Designing a nanobody against a secreted Kutzneria protein

The site on this target, a secreted protein from Kutzneria (or possibly one domain of it), poses a problem of mixed chemistry. It is built largely from strands, on which leucine, valine and isoleucine lie among acidic residues and arginines. A binder has to cover the nonpolar side chains while accommodating charges of both signs right beside them.

Target sequence: MNAPDTREPAVIVLLPVPDERLPSGPIWTFLDGHSDGVTVVSRPADRQVVLDARALATEGTQAVLRFTPRTTRAVAAALLAAADHIEQQETR

Starting binder, a 119-residue nanobody: QVQLQESGGGLVQSGGSLRLSCAASRNNVRFYMMGWYRQAPGNQRELVASIIGGSRLNYVDSVKGRFTISRDIAENTVYLQMNSLNPEDTAVYYCKGRTYLDDEFEDYWGKGTQVTVSS

The two are predicted to dock like this:
């Protein structure tokens, strides 16, 4: 028996083309306007998505996280929801 | 270990141009991002420009419209074309490359090249 689905309606986004295809798998990098970056790597061999958060302007500060595909999908959905919430506030 | 080596620095008059190059010592290391940084005496090293893959560019405001970063992936080389130089651009310029290999992210730095812009 499954619980009722109480989630918000689906959001359609276009998936980005990878910046490169490494031997480990494809890689994407995103920058926000202060030279902070997030790099995402798909690793099929390990069934992991690797996320690296690092400032481009500084040495040393880094967070590297490894997610299953399932957790990755949950995080992506939360990021979309957070962005949507901000934009809805801006239209009020 | 891969080494990055900058070249093309020197002394130039205000309003002049220089082109910096940075080559990797080996072609077997693949950088997913490369960039140029600079450090003037008494200051922290700062980002100047970066390139993701072969074509996604980022510049700090002070160099937009004057500097152009580009990359030759086949030669594992990154360039910085510096136009309309002024004395505030005087610094040691460093090349950086970022890799992902064996489940590790690593940064590699060049040794730097001096750029001096006279008034």
């Amino acid at each position: 028996m499954n619980a009722p689905d109480t989630r918000e309606p689906a959001v359609i986004v276009l998936l980005p083309v990878p910046d490169e295809r490494l031997p480990s798998g494809p890689i994407w990098t995103f920058l926000d306007g202060h030279s902070d970056g997030v790099t995402v790597v798909s690793r099929p061999a390990d069934r992991q998505v690797v996320l690296d958060a690092r400032a481009l302007a500084t040495e040393g500060t880094q967070a590297v996280l490894r997610f299953t595909p399932r957790t990755t999908r949950a995080v992506a959905a939360a990021l979309l929801a957070a962005a949507d919430h901000i934009e809805q506030q801006e239209t009020r | 270990q891969v080494q990055l080596q900058e070249s093309g620095g020197g002394l130039v008059q205000s309003g002049g141009s220089l082109r910096l190059s940075c080559a990797a010592s080996r072609n077997n290391v693949r950088f997913y991002m490369m960039g140029w940084y600079r450090q003037a005496p008494g200051n922290q090293r700062e980002l100047v420009a970066s390139i993701i893959g072969g074509s996604r560019l980022n510049y700090v405001d002070s160099v937009k419209g004057r500097f152009t970063i580009s990359r030759d992936i086949a030669e594992n080389t990154v360039y910085l074309q510096m136009n309309s130089l002024n004395p505030e651009d005087t610094a040691v310029y460093y090349c950086k490359g970022r890799t992902y290999l064996d489940d590790e992210f690593e940064d590699y730095w060049g040794k730097g090249t001096q750029v001096t812009v006279s008034s």

Numbering runs sequentially along each chain and follows no antibody convention. All structures and effects on binding here are computed predictions, not measurements. Each trial changes the working design, meaning the best binder so far, and is compared with it.

1. Y32H/Y100E changes two binder tyrosines. Y32, in CDR1, rests on target I27 and T39, while Y100, in CDR3, lies against target L22, S24, V41 and R43 and hydrogen-bonds to that arginine. The predicted interface is far less stable, and the pair is dropped. The binder cannot be placed reliably, so there are no new contacts to read. Lost aromatic packing is a reasonable guess, though the blame cannot be divided.

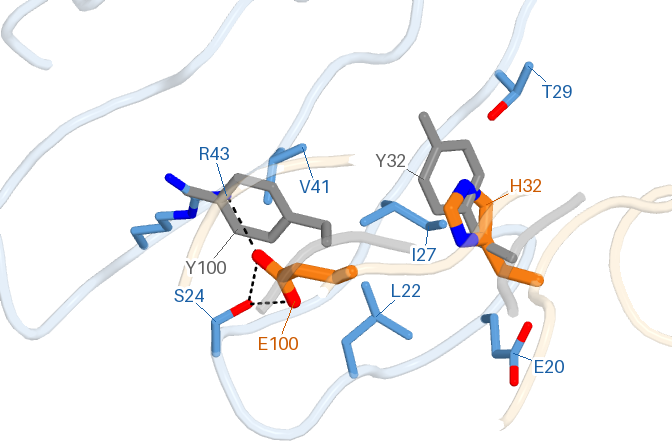
Y32H/Y100E, with old side chains in gray, new ones in orange and target residues, including L22, I27, V41 and R43, in blue. The close-ups each come from a single predicted structure, whose polar contacts are dashed; the text goes by what most predictions agree on, which may be fewer bonds.

2. R56K/N58H alters CDR2, where R56 forms a salt bridge with target D19 and a hydrogen bond to the T29 backbone, and N58 touches target L31. Predicted engagement improves, and both changes enter the working design. K56 preserves both polar interactions, while H58 stays on L31 and adds a hydrogen bond to target S35. That bond may explain the gain, but neither change is tested alone.

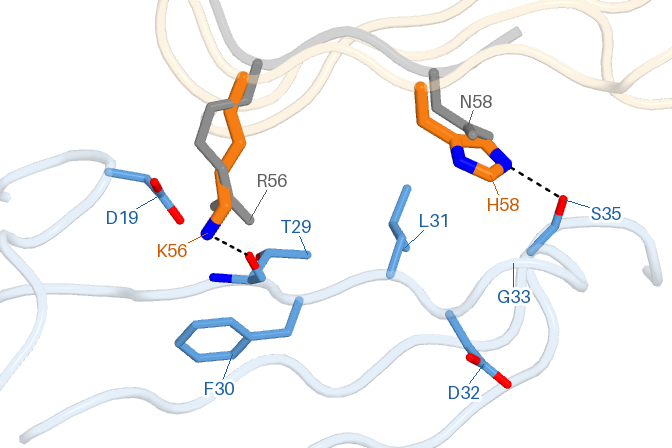
R56K/N58H beside target D19, T29, L31 and S35.

3. D103N neutralizes a CDR3 aspartate that leans on target R43 and pairs with R66. The modelled interaction roughly matches that of the working design, which keeps D103. The asparagine still touches R43 and hydrogen-bonds to R66, so neutral polar contacts can apparently stand in for the salt bridge.

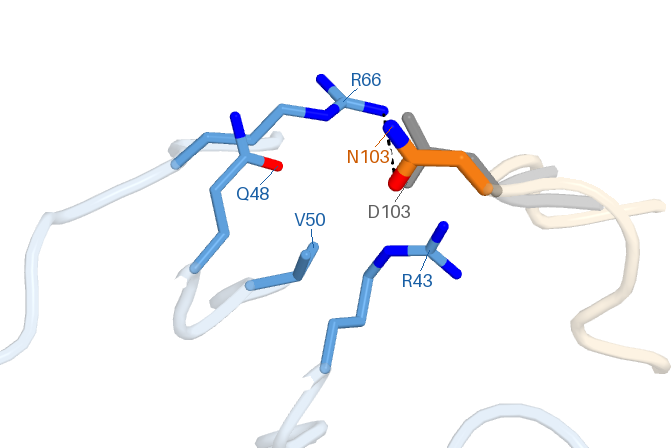
D103N with target R43 and R66.

4. S55R puts a long cation in place of a CDR2 serine that has no consistent contact with the target. This binder is predicted to be a comparable hit, and S55 stays. The arginine only grazes target V17, probably too peripheral a contact to matter. Added packing elsewhere, including binder L47 against target L56, brings no evident benefit.

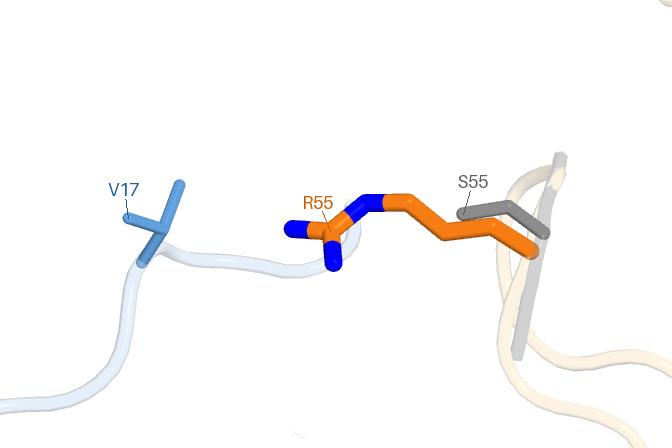
S55R near target V17.

5. Y32P replaces the CDR1 ring lying on target I27 and T39. The change is predicted to impair binding and is discarded. Proline touches target L22 and I27 but not T39, and binder Y100 shifts, losing its hydrogen bond to target R43. The small, constrained residue probably fills the tyrosine's space poorly.

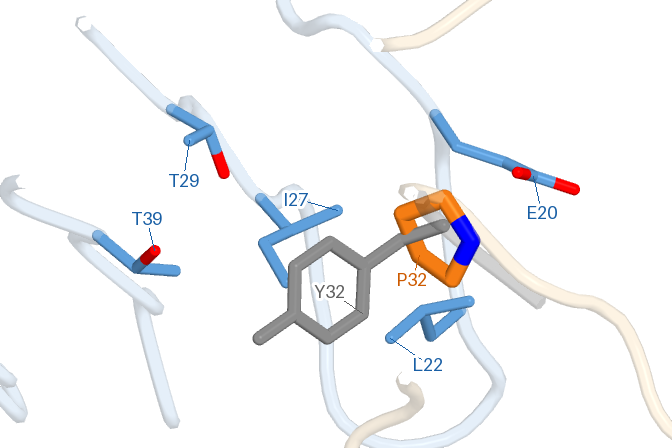
Y32P among target L22, I27 and T39.

6. R98M changes a CDR3 arginine that sits against target R54, bringing two positive charges close together. The modelled interface is more stable, and M98 is carried forward. Methionine contacts both R54 and L56 on the target. Elsewhere, binder Y32 gains a hydrogen bond to R54, binder M33 reaches target T29, and binder L47 makes a backbone hydrogen bond with target A57. Relief of charge repulsion is the likeliest cause.

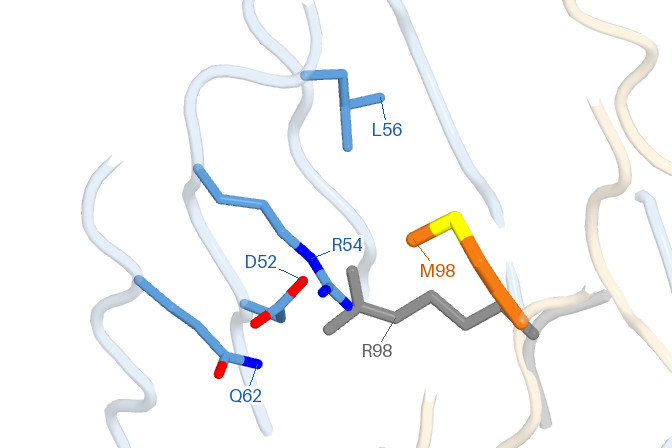
R98M beside target R54 and L56.

7. D103Y/F105E alters two CDR3 residues. D103 now pairs with target R43 and R66, and F105 covers target T39, V41, V50, D52 and V64. Predicted engagement falls sharply, and neither change is kept. Y103 touches R43 without the salt bridges. E105 leaves the valines for target R54 and Q62 and ends up near the like-charged D52. Uncovering the nonpolar patch is plausibly costly, although the tyrosine may contribute.

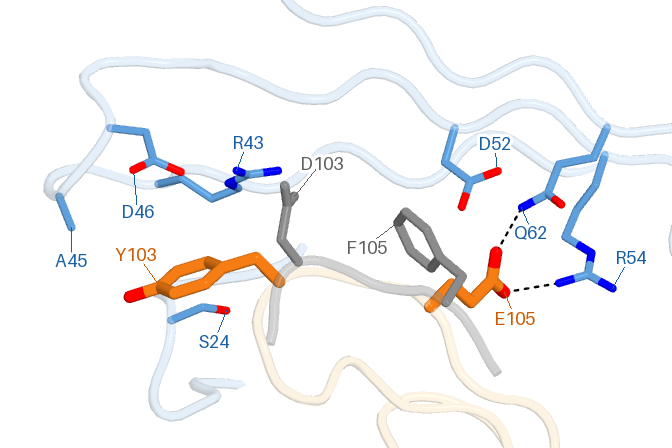
D103Y/F105E with target R43, D52, R54 and Q62.

8. Y32N puts a small amide in place of the tyrosine that contacts target I27 and T39 and now bonds to R54. The computed interaction is weaker than that of the working design, so Y32 remains. Asparagine touches target E20 and I27 and hydrogen-bonds to T29, but gives up T39 and R54. A new polar bond seems insufficient to replace the ring.

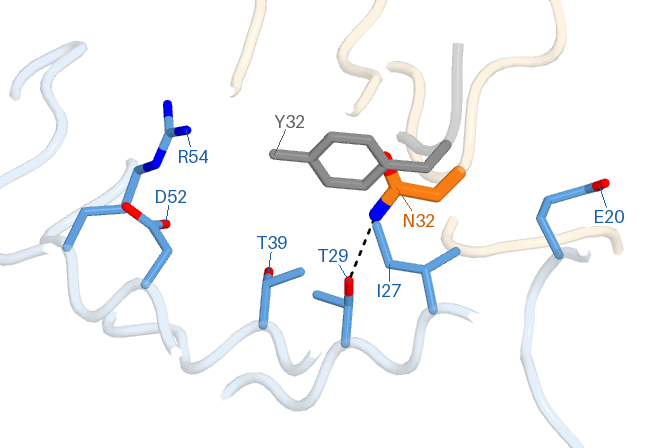
Y32N among target E20, I27, T29, T39 and R54.

9. Y100F/F105V removes the hydroxyl through which binder Y100 bonds to target R43 and shrinks the residue covering target V41, V50 and V64. The result is a weaker predicted hit and is set aside. F100 still lies against target S24, V41, R43 and V50, whereas V105 reaches only D52. Valine may simply be too short, though this pair alone cannot establish that.

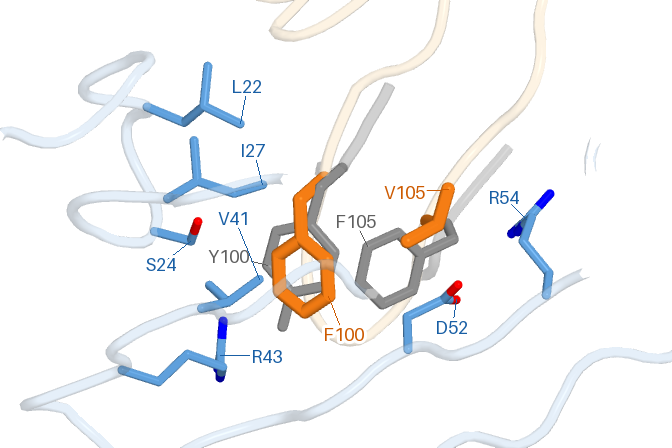
Y100F/F105V with target S24, V41, R43 and D52.

10. D103Q substitutes a longer, neutral side chain for the aspartate bridging target R43 and R66. It has no clear effect on predicted binding and is not adopted. Q103 rests on R43 and uses its backbone to hydrogen-bond to R66. As with asparagine, the negative charge appears dispensable, even between two arginines.

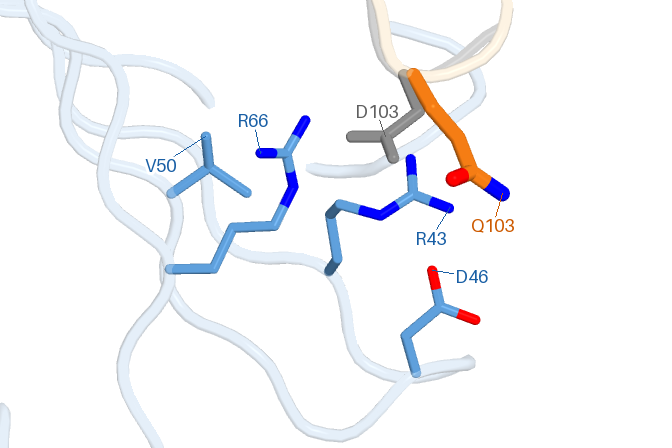
D103Q near target R43, D46 and R66.

11. Y100F now comes alone, at the tyrosine that touches target L22 and V41 and bonds to R43. The modelled interface is about as stable as before, and Y100 stays. Phenylalanine makes the same contacts as in trial 9, suggesting that a ring suffices without the hydroxyl. This also points to F105V as the source of the loss in that trial.

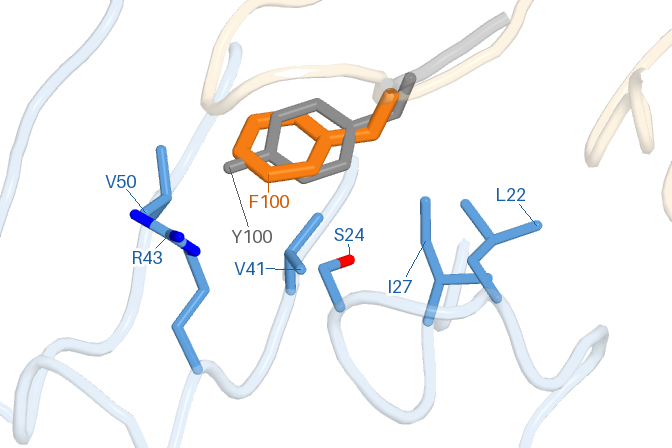
Y100F among target L22, S24, V41, R43 and V50.

12. Y32M places a flexible, nonpolar chain where tyrosine meets target I27, T39 and R54. Predicted engagement is greatly reduced, and the change is rejected. Methionine keeps I27 and T39 but lacks the bond to R54, and binder M33, L47 and M98 each lose a contact. The flat ring may help seat the surrounding interface, but the contacts do not explain why the penalty is so large.

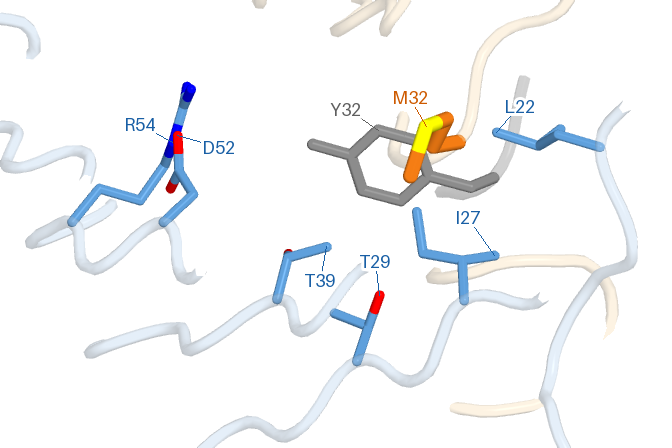
Y32M with target I27, T39 and R54.

13. S50T/D107N changes a CDR2 serine that just brushes target L31 and a CDR3 aspartate salt-bridged to target R54. The predicted interaction is on a par with that of the working design, which is left unchanged. T50 settles against L31 and N107 hydrogen-bonds to R54, while binder Y32 and L47 lose their hydrogen bonds to the target. Both changes may be neutral, or their effects may cancel.

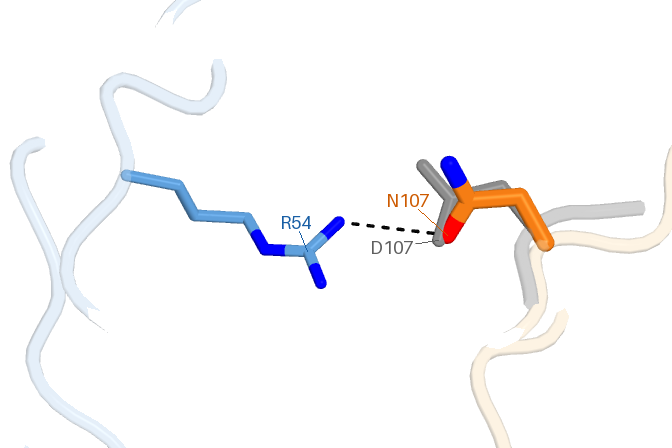
D107N beside target R54.

14. D103W/D107W puts tryptophans at two CDR3 aspartates, the first paired with target R43 and R66, the second with R54. This binder is a far weaker predicted hit and is dropped. The rings lie against R43 and R54, but the salt bridges from both positions are gone. Since each position has accepted an amide, the trouble is probably bulk or the loss of polar partners at both sites together.

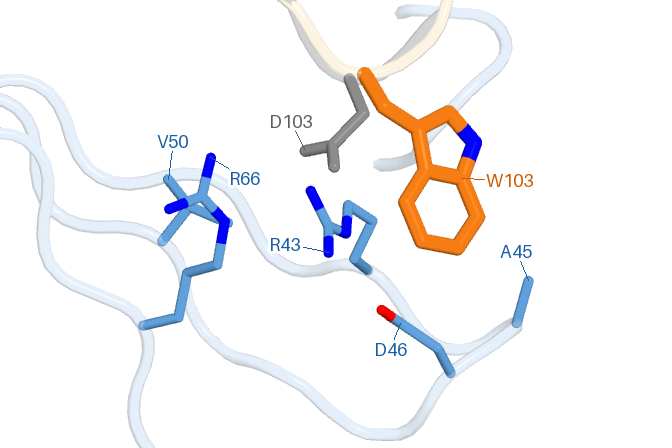
D103W near target R43, D46 and R66.

15. Y32T/H58R replaces the tyrosine on target I27, T39 and R54 and the histidine on target L31 and S35. Together they are predicted to impair binding severely, and neither is retained. T32 touches only I27, while R58 keeps L31 and trades S35 for a bond to the target D32 backbone. Binder M33 also comes away from target T29 and L56. The loss fits the other replacements of Y32, but H58R cannot be cleared.

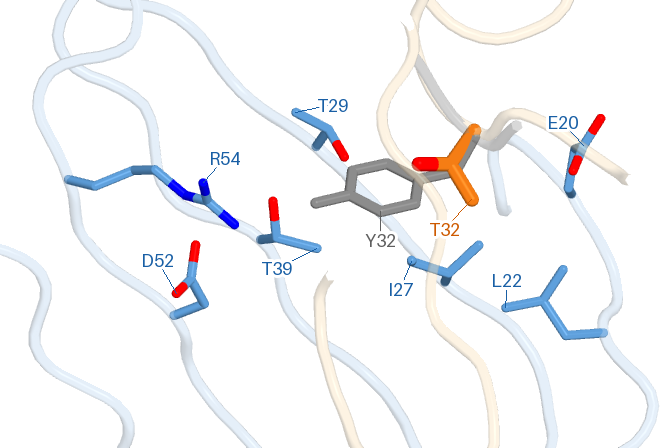
Y32T among target I27, T39 and R54.

16. M98A cuts the methionine lying on target R54 and L56 back to a methyl group. The computed interface is about as stable as before, and the working design keeps M98. Alanine makes no persistent target contact, so the methionine's packing seems to be worth little. The gain in trial 6 more likely came from removing the arginine.

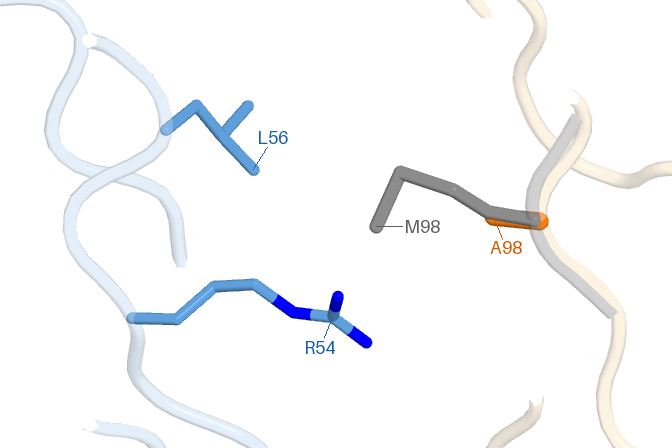
M98A beside target R54 and L56.

17. M33E/F105N makes two nonpolar residues polar: CDR1 M33, on target T29 and L56, and F105, on the target's valine patch. Predicted engagement drops steeply, and the pair is discarded. No trustworthy bound arrangement emerges. Burying polar groups against nonpolar surface would be expected to cost hydration for little return, but the two effects are not separated here.

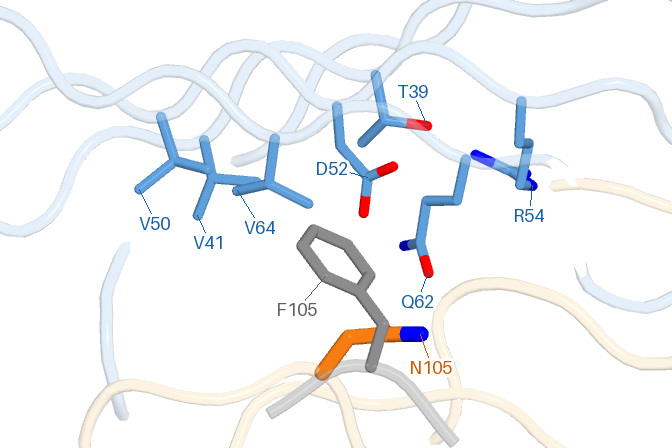
F105N with target T39, V41, V50, D52 and V64.

18. R30H/G53S changes a CDR1 arginine, which pairs with target E20 and bonds to the R21 backbone, and a CDR2 glycine in glancing contact with target D19. The modelled interaction is stronger, and both changes join the working design. H30 lies against E20 and hydrogen-bonds to it, while S53 only skims D19 and E20. Binder M33 moves from target T29 to L31, and binder Y32 loses its bond to target R54. These contacts offer no obvious reason for the gain.

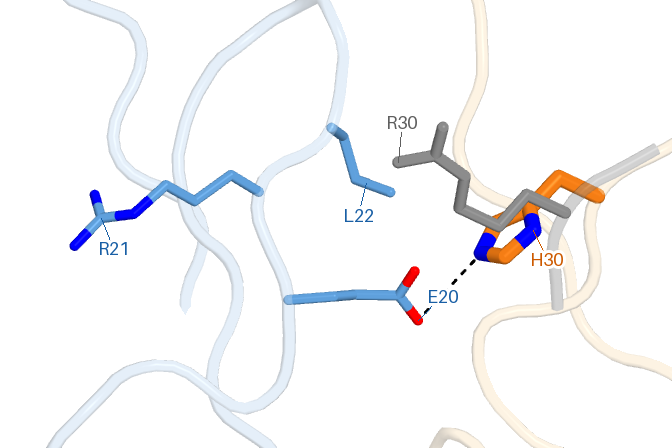
R30H beside target E20, R21 and L22.

19. S53G restores glycine at the serine that skims target D19 and E20, leaving H30 in place. Predicted binding is essentially unaffected, so S53 stays. Glycine makes only marginal contact with E20. Because the reversal has no evident cost, R30H probably accounts for the gain in trial 18.

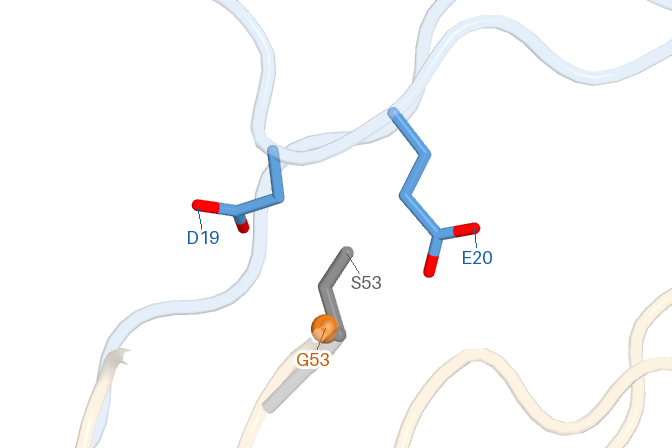
S53G near target D19 and E20.

The best design overall is that of trial 18, which carries R30H/G53S/R56K/N58H/R98M. It is predicted to bind far better than the starting nanobody, and its interface is modelled with confidence.

Final sequence: QVQLQESGGGLVQSGGSLRLSCAASRNNVHFYMMGWYRQAPGNQRELVASIISGSKLHYVDSVKGRFTISRDIAENTVYLQMNSLNPEDTAVYYCKGMTYLDDEFEDYWGKGTQVTVSS

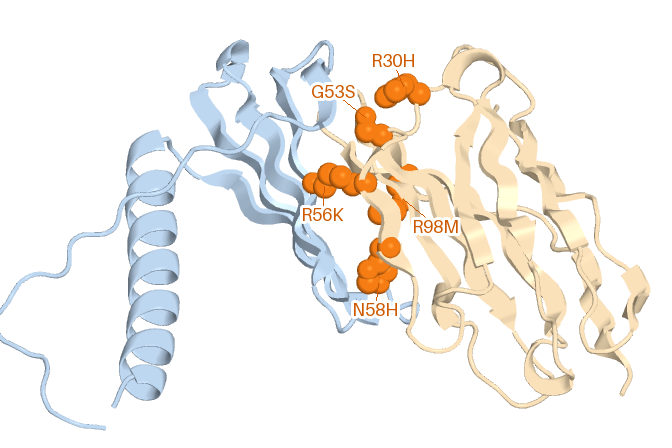
The whole final complex, with the target in pale blue, the binder in pale orange and the side chains that differ from the start as orange spheres.

Against this target, the predictions favor aromatic rings over the nonpolar parts of the strands. Binder position 32, on target I27 and T39, does best with tyrosine, probably for its shape, since the final design lacks its hydrogen bond to R54. Position 105 favors phenylalanine, which spans target V41, V50 and V64, and position 100 accepts tyrosine or phenylalanine. Binder M33 adds nonpolar packing, and framework Y37, R45, L47 and W109 meet the target loop from L56 to E59, though none of these is tested individually.

Around the rings, the predictions favor an uncharged residue at binder position 98, either methionine or alanine, next to target R54. They also favor histidine at 30 against target E20, and the K56 and H58 pair along target D19, T29, L31 and S35. Salt bridges appear less decisive than they look: position 103 accepts either amide, and 107 accepts asparagine, at least alongside S50T. Positions 53 and 55 are indifferent to the changes tried. The predictions argue against arginine at 98, replacing Y32, a small or polar residue at 105, and bulky rings at 103 and 107 together.